# Reading a Helical Binder Against a Bacterial Histidine Kinase

The target is a bacterial histidine kinase, possibly a single domain of the full protein.

Target sequence: MSDTERQPEIWLMGLGCEEERSATVRAYLQHAGYRVVCRAIAEFGDVKPLGAVLDVSPFANDGWGILLDLKGNPATRDVPVLPVYLSQEGKVGGIFPVAGFFTLPIDPDYLMKKLTVLGLTDDVDTWDLQVMVVSKRGEENVAKAITSLGFEVVNAYTGKEAVALATTGRPYLVFCSVMLPDMSAFELMERFRLFPQVRNVPFFVMVKDAMKDGERIALSRQVEHLVRKKEISRDEFVAYLRRRG

Starting binder: SVLAEIVEIALEIIAQSDVISFEEIEERLKRRLGDSLLARAFLRQLRRSHRDPFTRSQLAALVPEVISSMAEVFGGPDEKPEVTRLLDRLADQV

Structure prediction before any mutation:
Amino acid sequence: MSDTERQPEIWLMGLGCEEERSATVRAYLQHAGYRVVCRAIAEFGDVKPLGAVLDVSPFANDGWGILLDLKGNPATRDVPVLPVYLSQEGKVGGIFPVAGFFTLPIDPDYLMKKLTVLGLTDDVDTWDLQVMVVSKRGEENVAKAITSLGFEVVNAYTGKEAVALATTGRPYLVFCSVMLPDMSAFELMERFRLFPQVRNVPFFVMVKDAMKDGERIALSRQVEHLVRKKEISRDEFVAYLRRRG
Amino acid sequence: SVLAEIVEIALEIIAQSDVISFEEIEERLKRRLGDSLLARAFLRQLRRSHRDPFTRSQLAALVPEVISSMAEVFGGPDEKPEVTRLLDRLADQV
């Protein structure tokens, strides 16, 4: 029996292990101590994975559709997902380490349980903390749910507004629609990293449970202009994995 | 139903006490509901009121506000009528 068979399992999704594009990211994951299983569909086998690395590039096999399948199924919605951008040549061009995803309309019971598992609802010291909700006007269900958990909510309706409020308010958590009128949630995350006081604020990204194929493709294109010119190295990639926990 | 049980506990407190501490409310909820997530959410909302201890009239005003908000988000269709009935009883007691 090899050490590989005892390693924690990571799903690689959005492409197959036989594709040359997968070689670099599989090597990075194996170096970090994971057993890599490429999966085309969001269905449990005999063993629950530690997480999923999901290619969300335009070259992937419907990466955002896979995310929706994972999060729409109670059996897989707890699997942590790390979105990555893999180039056509297989270079790691982007990593988007969100704290989690929620499908809309929000499931209030799942929201409560997930925040509780993360230790975000347990004690008195968290009752004064601001939670920022960044969404389009008229989409207030998440804000209501967060308020019902006893948190103070600050609403923002664009990415620019969110940045302005965050630099003075120092939110404890951010819930952000994947697409805002002026930018994506991933671009907003990159902008927060420019300010030390909010650089490490956890982002939960909210995604509609029914996106059309055109919307999924547009989201992949939106992510494309966040891609780095220089490939993300193995050491940098592993550092992101370790920060996720 | 957890929300209904919280209102029943509030009714008991109001019937028995002119003043009660946050710590005692917390203890009563834990005794009856254990580590209930909704009970902790309720306690967190009471904590945000910045009141401790609570008078009877303060609880009678605050509990319906908090529970109605929570029921709107977390209450099922079968639970909401029972919660409303219990909140009406609470209002009548004060």

Every structure and every binding outcome described here was computed, not measured at the bench.

## 1. R48→Q/H50→I

Applied to this binder, R48→Q/H50→I was predicted to be detrimental to binding the target, by a plain margin. The template was therefore kept. In it, R48 on the binder's third helix lay against the target's strand residue E152, while H50, in the loop just after that helix, rested on the target's W127. The mutant gave no reliable predicted arrangement, so the fate of each contact is unknown. One likely factor is charge: glutamine is neutral and cannot offer the acidic E152 the positive partner that arginine does. The two swaps were not separated.

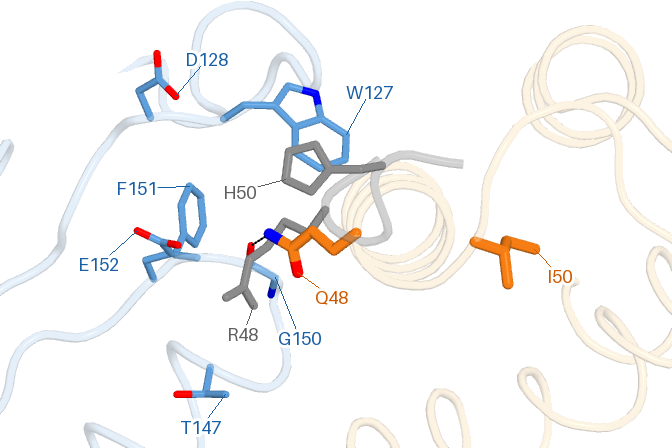
Close-up of R48→Q/H50→I near target residues W127, G150 and E152, with the old side chains gray, the new ones orange and the target's residues blue. Here and below, any dashes link polar atoms that lie close in one sampled model; the text goes by what most predictions agree on, which may be fewer bonds.

## 2. I13→L/L37→I/Q45→I

Flag on I13→L/L37→I/Q45→I: possible affinity gain, and a large one by prediction. This mutant became the new template. Residue 13, on the first helix, had no steady contact with the target before or after. On the third helix, I37 kept leucine's contacts with the target's M112 and T116. Q45 had hydrogen-bonded to the backbone of the target's S148 and lain against S148 and G150; I45 kept only the nonpolar contact. Elsewhere, H50 left W127 and S69 lost its hydrogen bond to S148. On paper the contacts shrank, so they do not explain the gain, and no single swap can be credited.

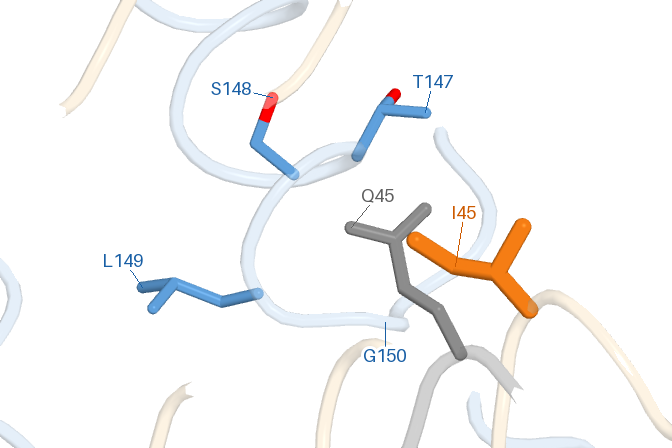
Close-up of Q45→I beside target residues T147, S148, L149 and G150.

## 3. R40→Y/R47→K

Checked in silico, R40→Y/R47→K looked like a binder downgrade, and a severe one. The template stayed in place. Both positions are on the third helix. R40 had hydrogen-bonded through its side chain to the backbone of the target's T121, and R47 had lain against W127. The mutant's pose could not be predicted with confidence, so neither replacement has a dependable contact to report. Arginine carries several hydrogen-bonding groups and a positive charge, whereas tyrosine has one hydroxyl and no charge, which may be why Y40 was a poor stand-in. The part played by K47 remained open.

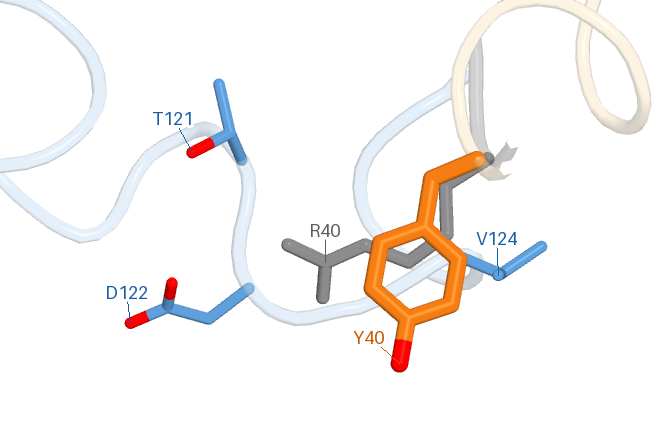
Close-up of R40→Y near target residues T121, D122 and V124.

## 4. R44→Y/M70→L/E72→K

The binder bearing R44→Y/M70→L/E72→K was predicted to stick to the target far worse than the template, which was retained. R44, on the third helix, had reached the backbone of the target's T121 and L149 with hydrogen bonds and lain against W127 and G150. On the fourth helix, M70 made only marginal contact with S148, while E72 formed a salt bridge with the target's K144. No trustworthy pose emerged for the mutant. The clearest suspect is E72→K, which sets a positive charge opposite another positive charge, though the loss of R44 may have mattered as much.

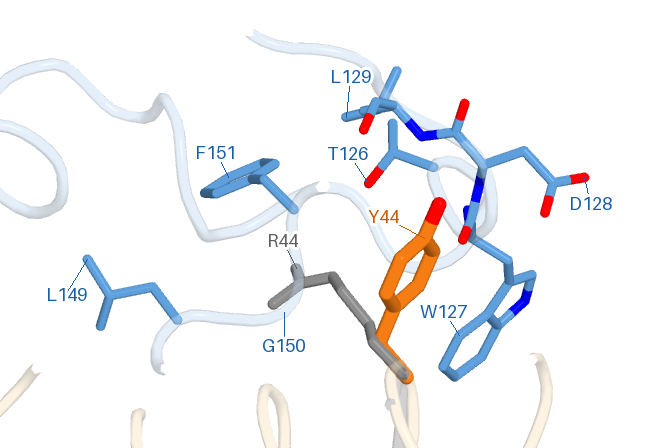
Close-up of R44→Y, laid onto the earlier design's pose, near target residues W127, L149 and G150.

## 5. L38→F/A41→G

For L38→F/A41→G, the model expected binding to hold, about level with the template, which was not replaced. Both residues sit on the third helix. L38 had touched the target's M112; F38 touched M112 and also L149. A41 had rested on L149, and G41, with no side chain beyond hydrogen, made only slight contact with L149 and G150. Nearby, I37 exchanged T116 for L115, R44 gained F151, R40 lost its hydrogen bond to T121's backbone, and I45 left S148. The phenylalanine's added nonpolar contact may have offset what the smaller glycine gave up.

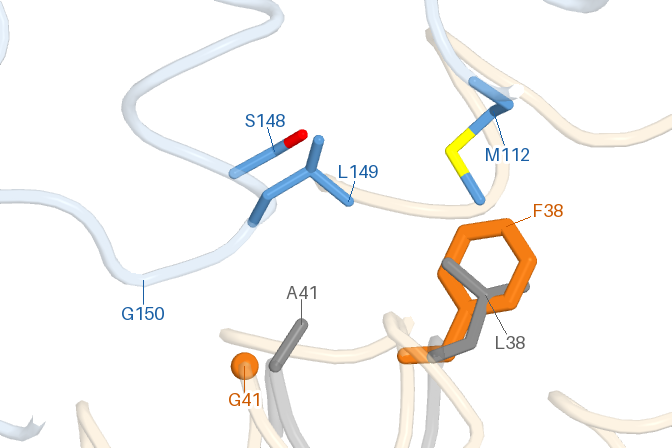
Close-up of L38→F/A41→G beside target residues M112, S148, L149 and G150.

## 6. E26→F/I45→N/V73→N

Applied to this binder, E26→F/I45→N/V73→N was predicted to be neutral for binding the target, and the template carried on unchanged. On the second helix, F26 settled against the target's W127, which E26 had only grazed. N45 exchanged isoleucine's contacts with S148 and G150 for a hydrogen bond to S148's backbone. On the fourth helix, V73 had touched P108, K144, A145 and S148; N73 kept only A145. The salt bridges from R48 to E152 and from E72 to K144 also disappeared. New aromatic contact at W127 may have helped balance these losses, but the three swaps cannot be told apart.

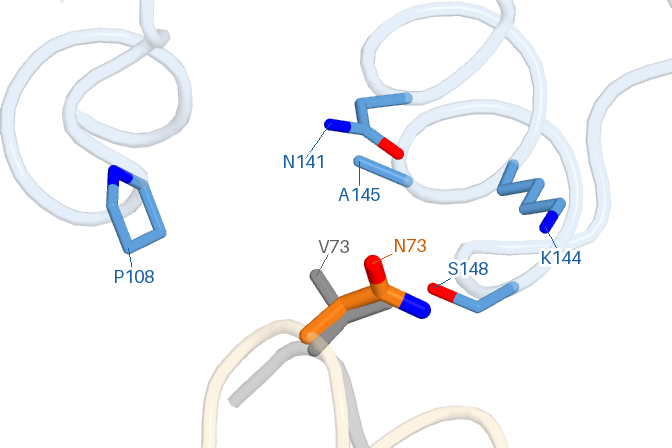
Close-up of V73→N near target residues P108, K144, A145 and S148.

## 7. I37→L/L38→N

Flag on I37→L/L38→N: possible affinity loss, predicted to be large. The template held its place. These neighbors on the third helix face a nonpolar part of the target: I37 had lain against M112 and T116, and L38 against M112. The mutant yielded no dependable pose, so its replacement contacts are unknown. Asparagine is polar and offers M112 little of the greasy surface that leucine does, a probable reason for the drop. Leucine at 37 is the milder change, but its share was not isolated.

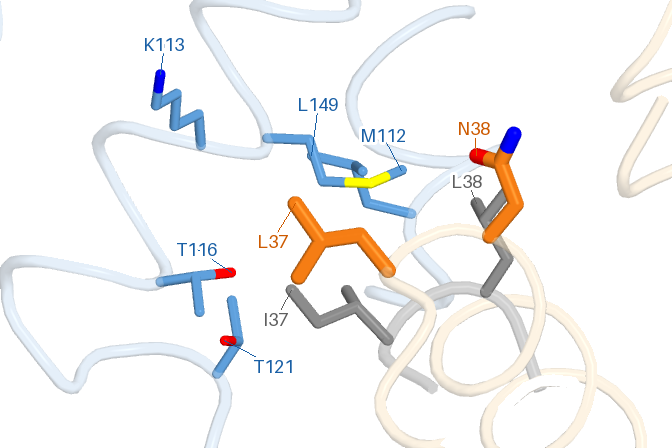
Close-up of I37→L/L38→N near target residues M112, T116, T121 and L149.

## 8. R47→K/E72→D

Checked in silico, R47→K/E72→D looked like a binder upgrade, again a large one, and this mutant became the template. On the third helix, R47 had lain against the target's W127, while K47 came only marginally near D125. On the fourth helix, D72 preserved the salt bridge with K144, one acid replacing another. The more striking change was at R40, which was not mutated: it gained a salt bridge with the target's D125. That new pairing of opposite charges may have contributed, despite E26 now sitting near D125 with the same charge and R48 losing its salt bridge with E152. Which swap mattered more is unresolved.

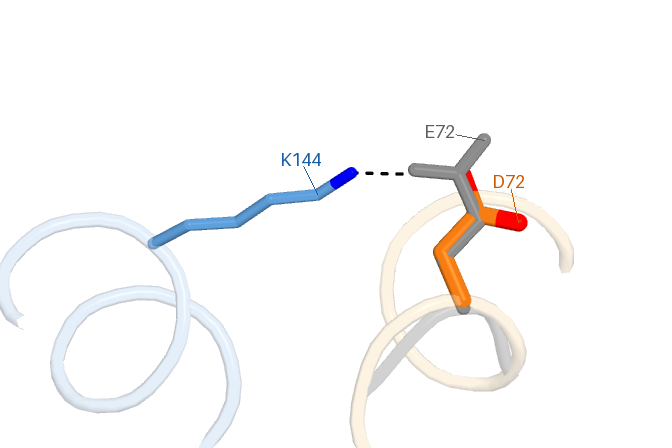
Close-up of E72→D beside target residue K144.

## 9. R40→L/R48→K

The binder bearing R40→L/R48→K was predicted to stick to the target far worse than the template, so nothing was carried forward. In the template, R40 hydrogen-bonded to the backbone of the target's T121 and D122 and formed a salt bridge with D125. R48 paired with D128, hydrogen-bonded to G150's backbone and lay against E152. The mutant had no confidently predicted arrangement. Leucine has neither charge nor hydrogen-bonding groups in its side chain, so it could not replace R40's polar contacts. Lysine at 48 keeps the charge, and its separate effect is unknown.

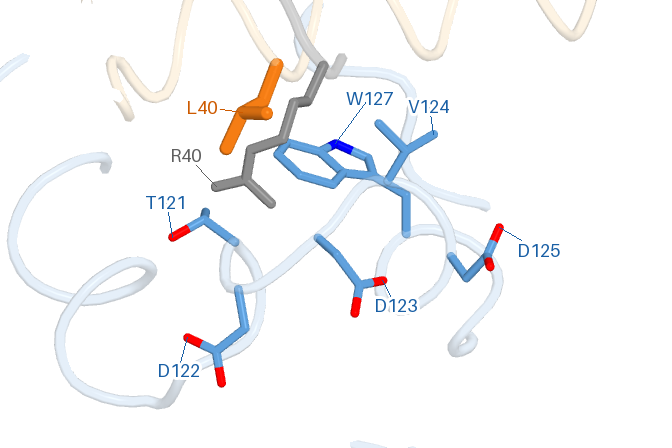
Close-up of R40→L near target residues T121, D122 and D125.

## 10. A41→H/R44→I/M70→Q

For A41→H/R44→I/M70→Q, the model expected binding to fall sharply, and the template was left alone. A41 had rested on the target's L149. R44 had hydrogen-bonded to the backbone of V124, D125 and T126 while lying against W127 and G150. M70, on the fourth helix, had only slight contact with S148. The mutant could not be placed reliably on the target. Isoleucine might still offer nonpolar contact, but it cannot make arginine's hydrogen bonds, a likely cost. Histidine's extra bulk at 41 could also have hurt.

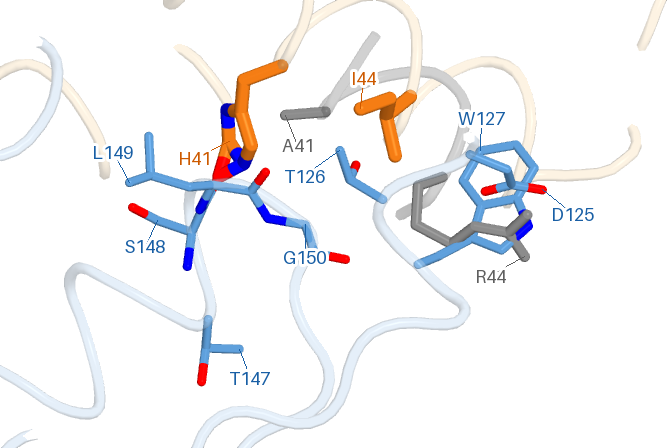
Close-up of A41→H/R44→I near target residues T126, W127, L149 and G150.

## 11. I45→Q/K47→N/R48→K

Applied to this binder, I45→Q/K47→N/R48→K was predicted to be strongly detrimental to binding the target, and the template remained. Here the mutant's contacts could be read. Q45 gained hydrogen bonds to the backbone of the target's T147 and S148 and still touched G150. N47 lay against W127. K48 kept its hydrogen bond to G150's backbone but lost the salt bridge with D128 and the contact with E152. That lost charge pairing may be part of the answer. More hydrogen bonds at 45 did not rescue the set.

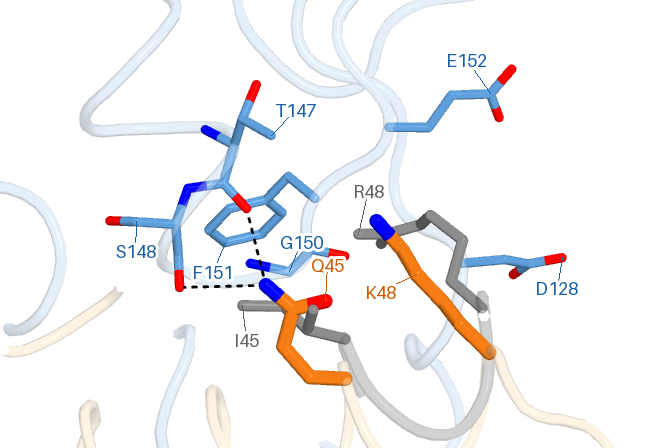
Close-up of I45→Q/R48→K near target residues D128, S148, G150 and E152.

## 12. R44→T/R48→M/S69→R

Flag on R44→T/R48→M/S69→R: possible affinity loss, with a large predicted drop. The template was kept. R44 and R48 together had supplied hydrogen bonds to the backbone of the target's V124, D125, T126 and G150, plus a salt bridge with D128. S69, at the fourth helix, had barely met K144 and S148. No firm pose was obtained for the mutant. Removing two positive charges beside an acidic stretch of the target is a plausible cause, while R69 would add one near the positively charged K144.

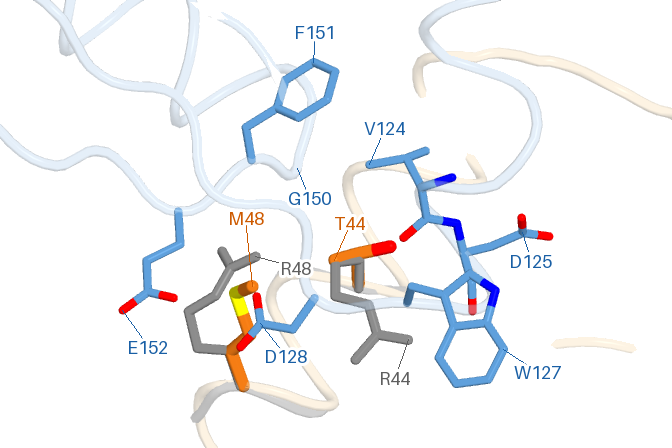
Close-up of R44→T/R48→M, laid onto the earlier design's pose, near target residues D125, W127, D128 and G150.

## 13. I37→L/A41→G

Checked in silico, I37→L/A41→G looked like a binder downgrade, plain rather than drastic, and the template stood. I37 had touched the target's M112 and T121; L37 touched both and added L115 and L149. G41 made only faint contact with L149 and G150, where A41 had rested on L149. R40 lost its hydrogen bond to T121's backbone and its contact with D125, gaining W127 instead. Weaker polar contact at R40 may have outweighed the extra nonpolar contact at 37.

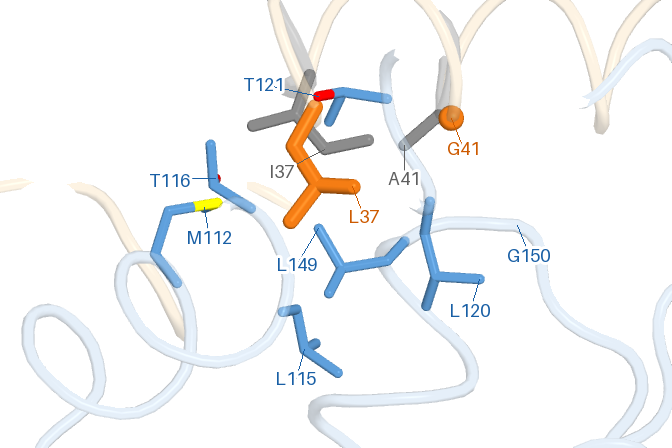
Close-up of I37→L/A41→G near target residues M112, L115, T121 and L149.

## 14. R48→M/V73→Y

The binder bearing R48→M/V73→Y was predicted to stick to the target far worse than the template, which again went forward. V73, on the fourth helix, had lain among the target's P108, K144, A145 and S148, and R48 had paired with D128. The mutant's position on the target was too uncertain to interpret. Methionine cannot supply R48's charge, a likely contributor. Tyrosine is also much larger than valine and may have crowded its site.

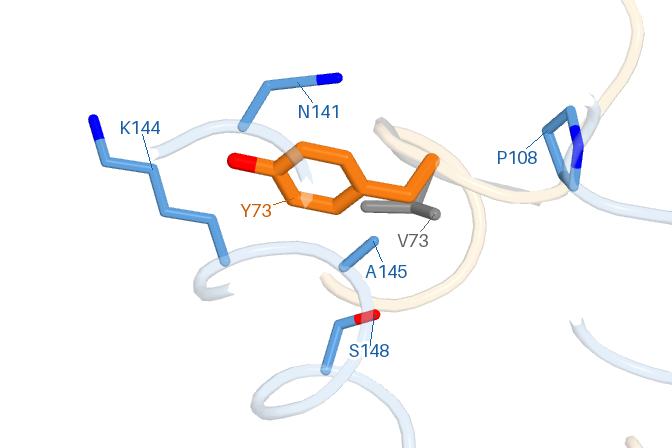
Close-up of V73→Y near target residues P108, K144, A145 and S148.

## 15. R40→K/A41→M/S69→Q

For R40→K/A41→M/S69→Q, the model expected binding to fall by a wide margin, so the template was unchanged. R40 had joined the backbone of the target's T121 and D122 and the charge of D125; A41 had rested on L149; S69 had touched K144 and S148 only lightly. No credible pose was found for the mutant. Lysine keeps the positive charge but has fewer hydrogen-bonding groups than arginine, and methionine is far bulkier than alanine. Either could have contributed.

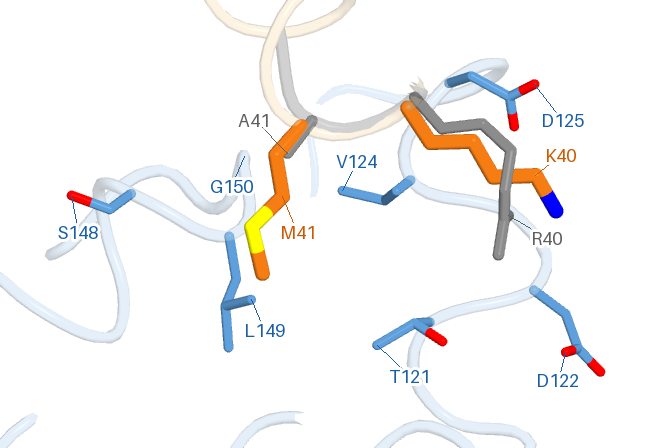
Close-up of R40→K/A41→M, laid onto the earlier design's pose, near target residues T121, D125 and L149.

## The final design

The best design overall was the mutant from section 8, which carries I13→L, L37→I, Q45→I, R47→K and E72→D relative to the start. It was predicted to bind far better than the starting binder.

Final binder: SVLAEIVEIALELIAQSDVISFEEIEERLKRRLGDSILARAFLRILKRSHRDPFTRSQLAALVPEVISSMADVFGGPDEKPEVTRLLDRLADQV

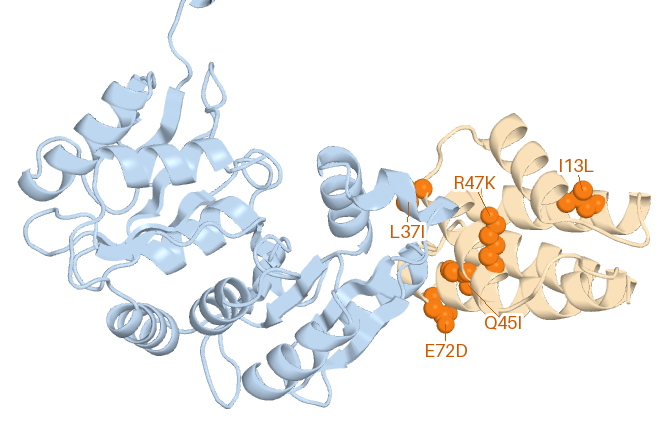
The whole final complex, with the target pale blue, the binder pale orange and the side chains that differ from the start shown as orange spheres.

## What this target wants from a binder

The predictions favor a third helix that combines a nonpolar face with a row of arginines. Isoleucine at 37 and leucine at 38 suit the target's M112 region; phenylalanine at 38 was tolerated alongside G41, while asparagine appeared in a much weaker pair. Position 41 favors a small residue: glycine gave mixed results, and histidine and methionine appeared only in poor sets.

Arginines at 40, 44 and 48 serve the target's exposed backbone and its acids D125 and D128. Every mutant that replaced one of them was predicted to be worse, even with lysine at 40 or 48, though always alongside other swaps. Isoleucine at 45 is favored, with asparagine tolerated in one set. Lysine at 47 appeared in both a strong and a weak mutant, so its value depends on company or remains unclear.

On the fourth helix, an acid at 72 suits K144, and lysine there is best avoided. Valine at 73 fits its site; asparagine was tolerated in one set, but tyrosine is a risk. F74, which touches P108, M112, S148 and L149, was never varied, so keeping it is the cautious choice.